# Designing a minibinder against a Pseudomonadaceae DUF2383 domain-containing protein

Target sequence: MPTLDKTITQLNHLLLACEDGQLAYRRFAADAEASDLQQLFDTWAAEHALVIDLTQAQIATYGGRPSDHPSLQGVLREGWYSLKALVAPVHDDARLHAALEVEQQVRRCFEALFDEPLSPEFRQQLSEPHKRALERDTQIRALLENPVQRDSSSSG

Starting binder: GRERERRRLERRERRLVDRLRELNEELAEAGDDDDERERVLRRQFRVLRELRRVSRRLVELDGDEDAERSLEILDRMEDATNELMRRIEERRRR

Folding the sequences together gives this model.
């Protein structure tokens, strides 16, 4: 009883982090200056949507009640970037820094969830999404370190 | 008791978050209209203050780490809201 309730709580934490991430990436894609970044943010929003679906299904399987809303923190972050844009131009570096914060929260939630006694089958289902979250974090850091490459119309 | 109070605070938080999402959209739609911007910012400030009260109470109840992080972001948003309202006032004086 208590162990399953804690597992549902950790699943909801991951679910909320991904709902917040999806909200953030949709806004970033709409506002992105570089077309390559816009496409990347759209892709990452879709990846968060897949984790949302997976975690919602698993919470329901456990008899829990899945969240269907972004969190207070997610809505606050979106609002804060909107306010900043009214005071000064917001550039893609700021979106990448915000994306890094999104992914750090997602990673923390994955790690906390993996500390739970999950079935081997469900752990395997989370394997690719977890790998993708680590790859997004790495890619964001690379983009922040090499602005010329991310701004590169050289792919075209 | 404590669990009932927490649920009540979470329901209030949910309603305030929905309102804040609406205000975020209204602010984006206001464009360069300083009168509409100011109107939305004043409403947003009231919602942010209510969210601060809810978040503080959630921290008091059980050290809610998410609420603690929310308080930091709320401080930043209040500062940005005040700065933007100040800039609108300066433009009107010209």
């Amino acid at each position: 009883m208590p162990t399953l309730d804690k597992t549902i709580t950790q699943l909801n934490h991951l679910l909320l982090a991904c709902e917040d991430g999806q909200l953030a990436y949709r806004r970033f894609a709409a506002d992105a200056e570089a077309s390559d970044l816009q496409q990347l943010f759209d892709t990452w929003a879709a990846e968060h949507a897949l984790v949302i679906d997976l975690t919602q299904a698993q919470i329901a399987t456990y008899g829990g009640r899945p969240s269907d809303h972004p969190s207070l923190q997610g809505v606050l972050r979106e609002g804060w970037y909107s306010l900043k844009a009214l005071v000064a131009p917001v550039h893609d570096d700021a979106r990448l820094h915000a994306a890094l914060e999104v992914e750090q929260q997602v990673r923390r939630c994955f790690e906390a969830l993996f500390d739970e006694p999950l079935s081997p089958e469900f752990r395997q289902q989370l394997s690719e999404p977890h790998k993708r979250a680590l790859e997004r974090d790495t890619q964001i850091r690379a983009l922040l370190e090499n602005p010329v490459q991310r701004d590169s119309s050289s792919s075209g | 008791g404590r669990e009932r109070e927490r649920r009540r605070l979470e329901r209030r938080e949910r309603r305030l978050v929905d309102r804040l999402r609406e205000l975020n959209e209204e602010l984006a739609e206001a464009g360069d209209d300083d009168d509409e911007r100011e109107r939305v910012l004043r409403r947003q400030f009231r919602v942010l203050r209510e969210l601060r009260r809810v978040s503080r109470r959630l921290v008091e109840l059980d050290g809610d780490e998410d609420a603690e992080r929310s308080l930091e972001i709320l401080d930043r948003m209040e500062d940005a809201t005040n700065e933007l309202m100040r800039r609108i006032e300066e433009r009107r004086r010209r």

None of these binders has been made or assayed, so every structure and outcome here is a prediction.

## The ends of the interface, near target Q73 and V87

The first variant, R37→E/R69→I, is predicted to bind worse than the starting binder, which remains the working design. Originally, R37 on binder helix 2 grazes target L86, and R69 on helix 3 lies near the like-charged target R108. The variant cannot be placed reliably on the target, so its contacts offer no explanation.

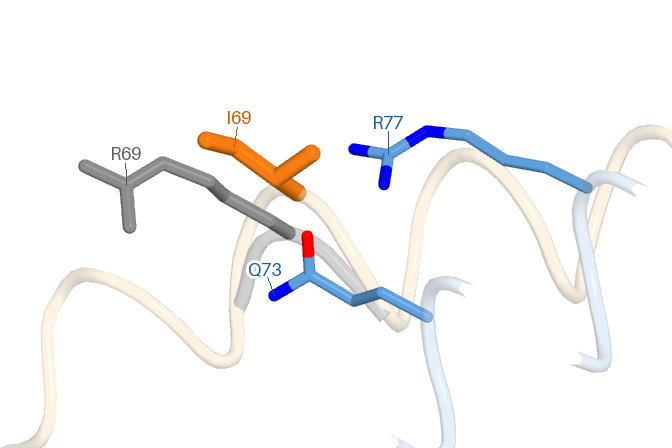
R69→I near target Q73 and R77, overlaid on the earlier pose, with the old side chain gray, the new one orange and target residues blue. Throughout, dashed lines are the polar contacts of just the one model drawn; a bond that most other predictions lack is treated as absent in the text.

With D66→F/M77→I, predicted affinity is about the same, and neither change is kept. Binder F66 retains the backbone hydrogen bond to target Q73 and adds packing against H13 and Q73. Binder I77 still meets target L76 and W80 but loses G79. These helix 3 changes may offset each other, or both may matter little.

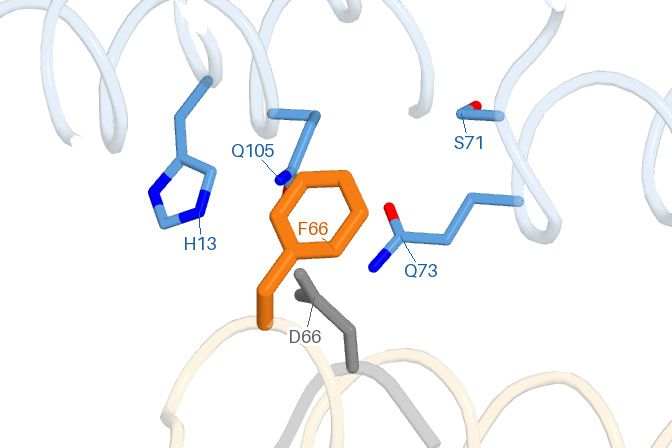
D66→F beside target H13, S71, Q73 and Q105.

R87→Q increases predicted affinity and enters the working design. Late in binder helix 3, either residue hydrogen bonds to the backbone of target V87, but glutamine also packs against it. Binder E83 gains contact with V87, while binder L84 loses it and binder M77 leaves target W80. A shorter, neutral side chain plausibly sits more comfortably beside the nonpolar valine.

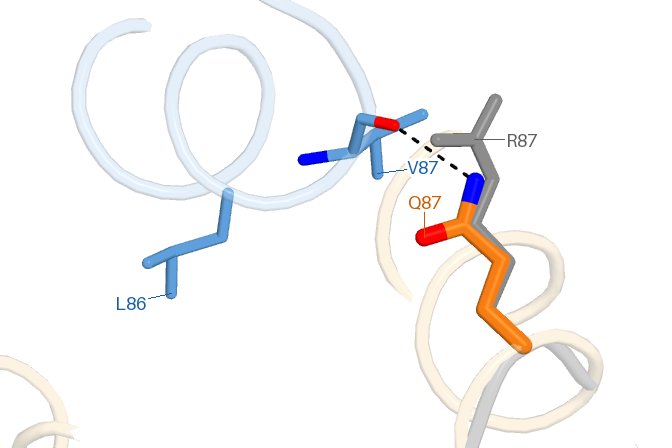
R87→Q next to target L86 and V87.

The calculation disfavors Q44→E/R69→L, so it is dropped. Position 44 on binder helix 2 only skims target L83 either way, and binder L69 brushes target Q73, Q105 and R108. Binder R76 gains a salt bridge to target E101, but binder L20 and L27 lose their packing on target L76 and L83, respectively. The lost nonpolar contact may outweigh the gains.

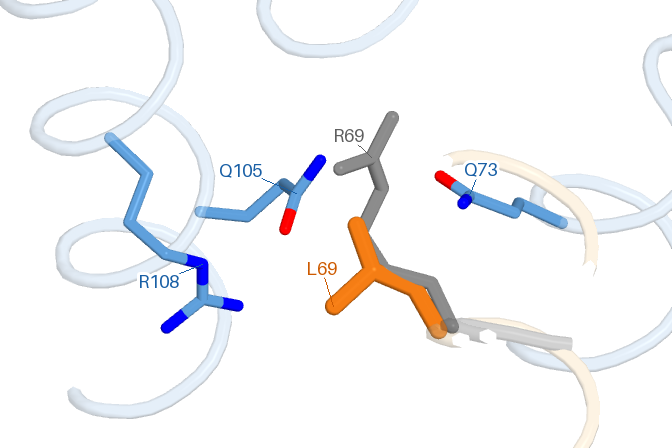
R69→L among target Q73, Q105 and R108.

## Around target W80, L83 and L86

L27→D is predicted to bind far more weakly and is discarded. On binder helix 1, L27 rests against target L83 and L86, whereas the aspartate variant has no dependable pose. The likely problem is that a short, charged side chain gives up hydrophobic packing and is costly to strip of water beside leucines.

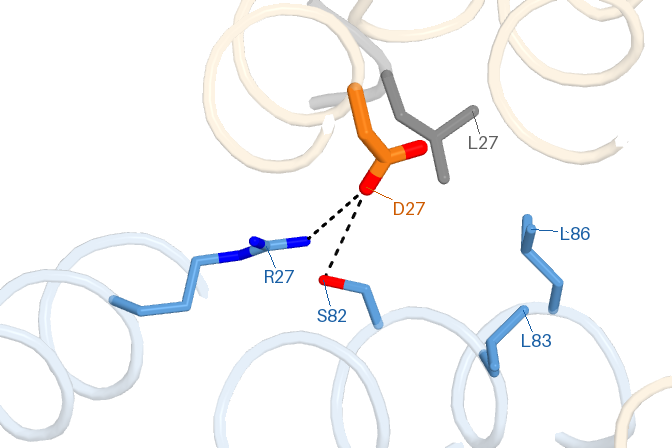
L27→D with target R27, S82, L83 and L86.

The modelled interaction gets weaker with Q44→K/D66→E, leaving the working design as it is. Binder K44 hardly reaches target G79 and L83, while binder E66 adds a hydrogen bond to target Q73. Elsewhere, binder L27 loses target L83, and binder E83 and Q87 lose their packing and hydrogen bond, respectively, at target V87. The local gain apparently cannot cover those losses.

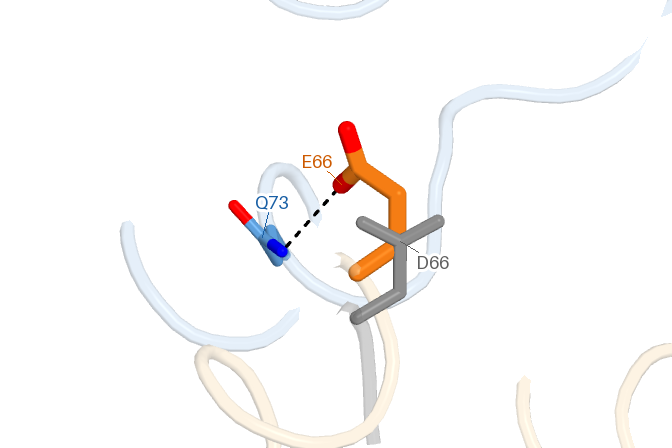
D66→E beside target Q73.

L27→F/A28→G leaves predicted affinity essentially unchanged and is not carried forward. Binder F27 covers target L83 and L86 as leucine does, and G28 gives up only a glancing contact with target R27. Set against the aspartate result, this suggests that position 27 needs nonpolar bulk and has room for a ring.

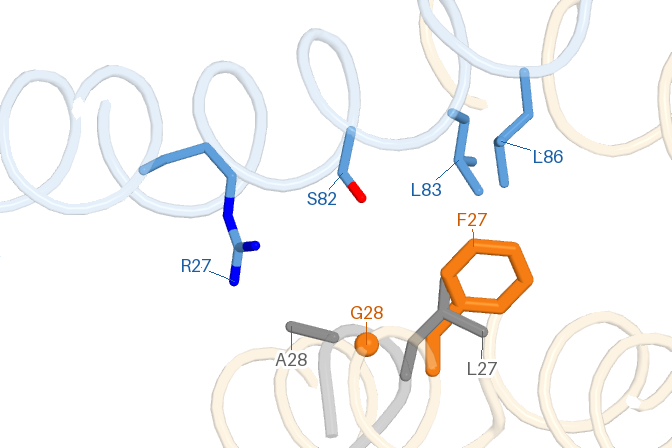
L27→F/A28→G near target R27, S82, L83 and L86.

The calculation is indifferent to R76→G, so arginine stays. Glycine removes most of this helix 3 position's contact with target W80, and binder S70 loses target L72. However, binder M77 regains its packing on W80, which may compensate. At this stage, the working design's R76 has no salt bridge to lose.

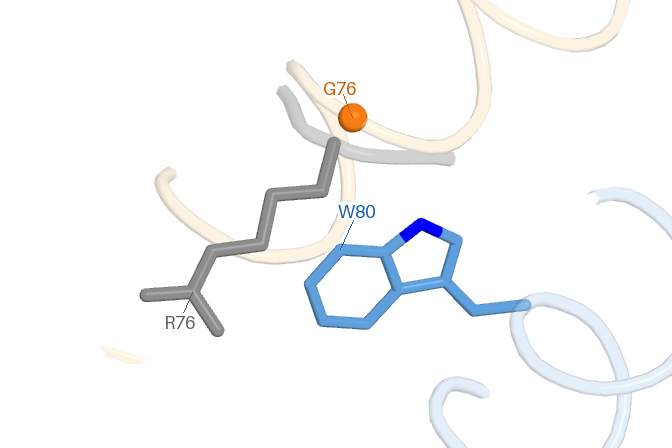
R76→G beside target W80.

Predicted affinity decreases with D66→E/A80→R, and both are set aside. On helix 3, binder R80 reaches target W80 as well as L83, but binder E66 loses the backbone hydrogen bond to target Q73. Binder I73 also comes away from target Q73 and R77, and binder E13 from target L72. That end of the interface seems to loosen, though neither change is isolated as the cause.

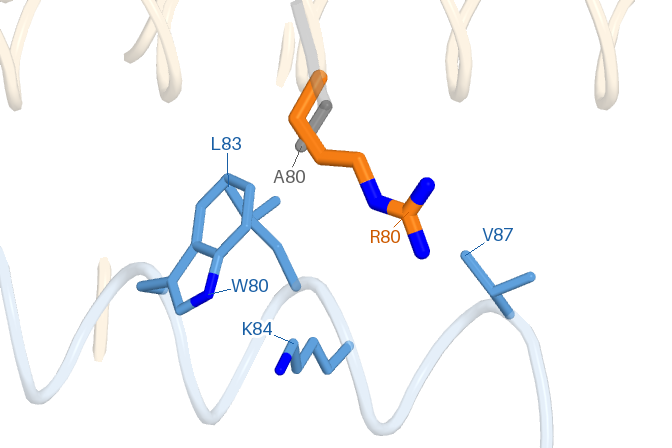
A80→R among target W80, L83, K84 and V87.

## The target helix from L72 onward, and nearby E101

V17→T/N24→Q is predicted to bind more tightly and becomes the working design. On binder helix 1, T17 packs against target L72 and V75 just as the similarly shaped valine does. Binder Q24 keeps the hydrogen bond to the backbone of target V75, trading one to E78 for packing on G79, where the lack of a side chain may leave room for glutamine's length.

Contacts shift elsewhere too. Binder R76 forms a salt bridge with target E101, and binder D66 hydrogen bonds to target Q73 through its side chain instead of its backbone. Binder L20 and L27 lose target L76 and L83, so those contacts appear dispensable here. The gain belongs to the pair of changes.

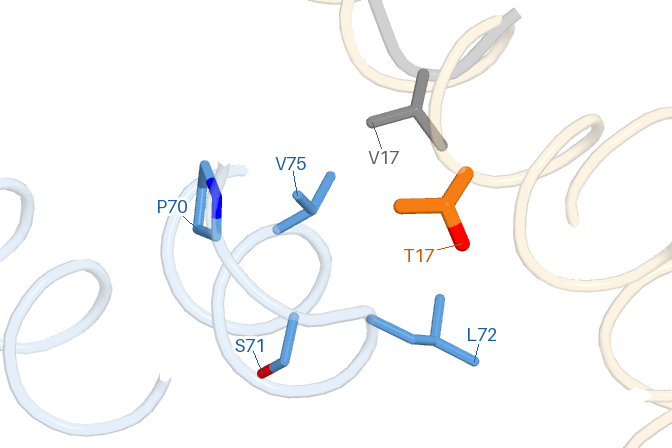
V17→T with target P70, S71, L72 and V75.

L27→M/R76→T is disfavored by the calculation and is not adopted. Binder M27 still lies against target L86, but binder T76 loses the salt bridge to target E101 and most contact with W80. The hydrogen bond from binder Q87 to target V87 also disappears. Arginine may matter more now that it pairs with E101, which would fit the earlier tolerance of glycine.

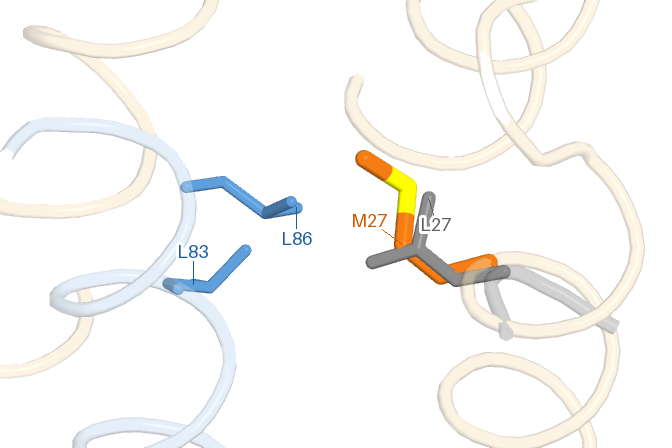
L27→M next to target L83 and L86.

For L27→E/R76→H, predicted affinity decreases, so L27 and R76 remain. Binder H76 keeps the packing on target W80 without the bridge to E101, and binder E27 scarcely meets target L86. Either loss could contribute, and a carboxylate beside leucine recalls the aspartate variant.

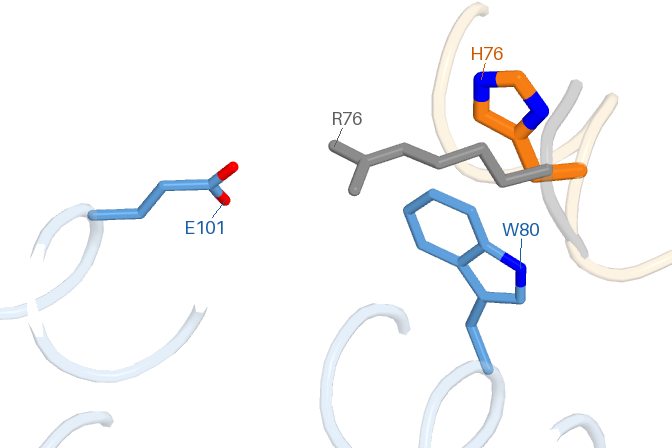
R76→H with target W80 and E101.

With S55→E/A80→T, the modelled interaction gets stronger, and both join the working design. On binder helix 2, E55 packs against target L72, which serine only grazes, probably through its longer carbon chain. Binder T80 keeps contact with target L83, adds K84 and hydrogen bonds to W80, while binder L84 regains target V87. Threonine's methyl and hydroxyl groups seem suited to this mixed surface, though its contribution cannot be separated from that of E55.

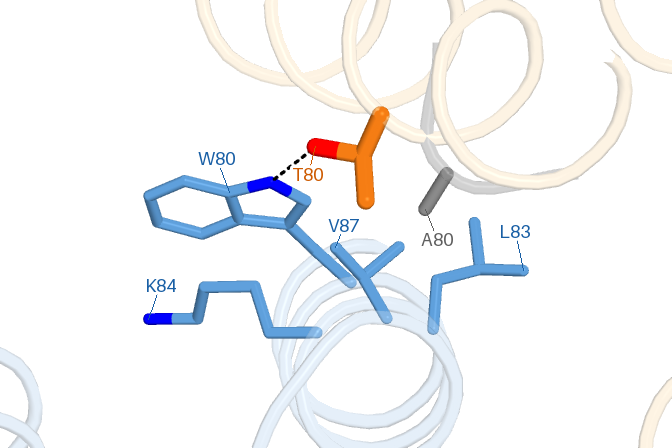
A80→T among target W80, L83, K84 and V87.

## Target L72 and the charges at E101 and R108

T17→V/R76→K is predicted to bind worse, and the working design stands. The contacts do not explain this: binder V17 still meets target L72 and V75, and binder K76 preserves both the packing on target W80 and the bridge to E101. Arginine's flat guanidinium group may suit that site better, or threonine may contribute something subtle.

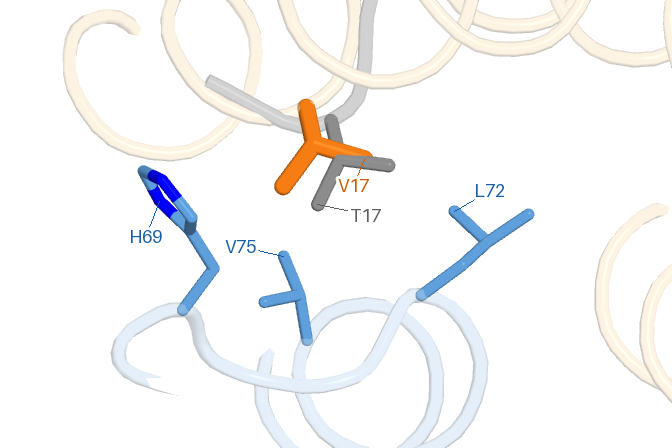
T17→V near target H69, L72 and V75.

L51→I/R76→E weakens the modelled interaction and is dropped. On binder helix 2, I51 maintains contact with target L72. Binder E76 still lies against target W80, but the salt bridge to E101 is gone, as is binder R69's packing on target R108. The charge reversal is a plausible cause, although isoleucine's different branching could also count.

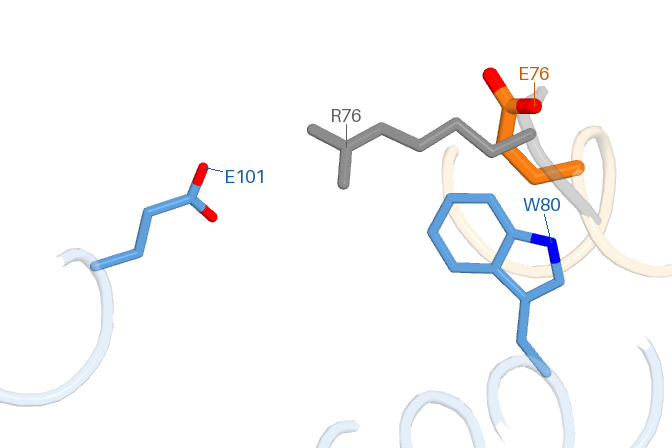
R76→E beside target W80 and E101.

Predicted affinity decreases sharply with L51→M/R69→Y, which is rejected. Binder M51 still touches target L72. Binder Y69 leaves target R108 to pack against Q73 and Q105 and hydrogen bond to R77. Meanwhile, binder I73 loses target Q73, binder D66 reverts to a backbone hydrogen bond with it, and binder R14 loses target H69. The ring may disturb its neighbors' contacts, but methionine could share the blame.

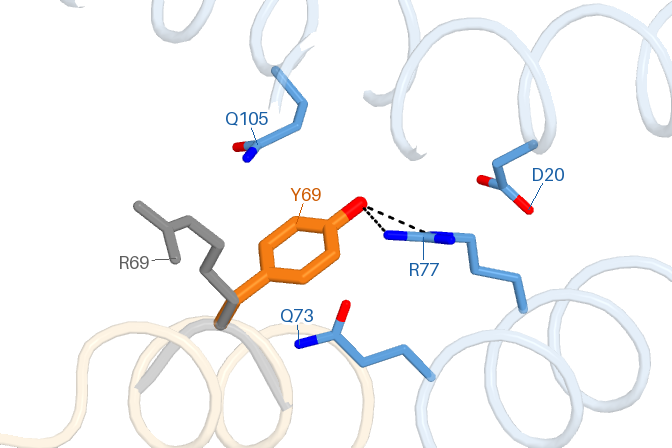
R69→Y among target D20, Q73, R77 and Q105.

## What the interface asks of a binder

The best design carries V17→T/N24→Q/S55→E/A80→T/R87→Q. It has a confidently modelled interface and is predicted to bind far better than the start.

Final binder: GRERERRRLERRERRLTDRLRELQEELAEAGDDDDERERVLRRQFRVLRELRRVERRLVELDGDEDAERSLEILDRMEDTTNELMRQIEERRRR

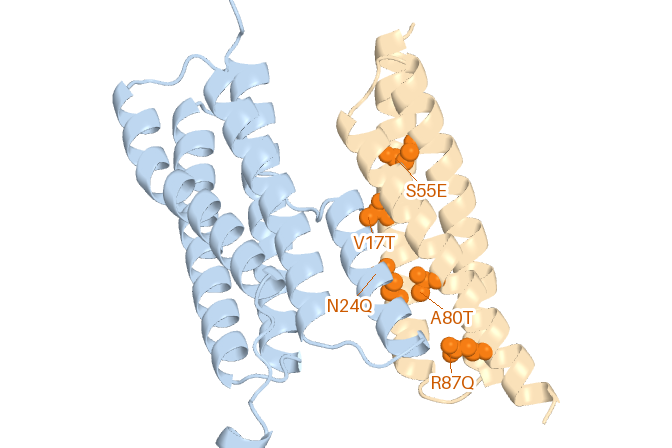
The final complex, with the target pale blue, the binder pale orange and side chains that differ from the start as orange spheres.

The predictions favor a binder that covers the target's nonpolar stretch from L72 to V87. Binder E13, T17, L51 and E55 surround target L72, and binder T17, L20 and R21 cover target V75. Binder I73, L74 and M77 meet target L76, while binder L27 and L84 meet target L86. Position 27 appears to need a bulky hydrophobic residue such as leucine or phenylalanine.

Around that core, the calculation favors neutral polar side chains that both pack and hydrogen bond: glutamine at binder positions 24 and 87, and threonine at 80. Only Q87 shows its benefit in isolation. Once the bridge to target E101 forms, the favored designs keep arginine at binder position 76.

The predictions argue against acidic residues at binder position 27, and against assuming that a new contact at 66 is a net gain. They also suggest caution with binder R69: despite its like-charged neighbor, target R108, every variant replacing it is disfavored, although each carries a second change.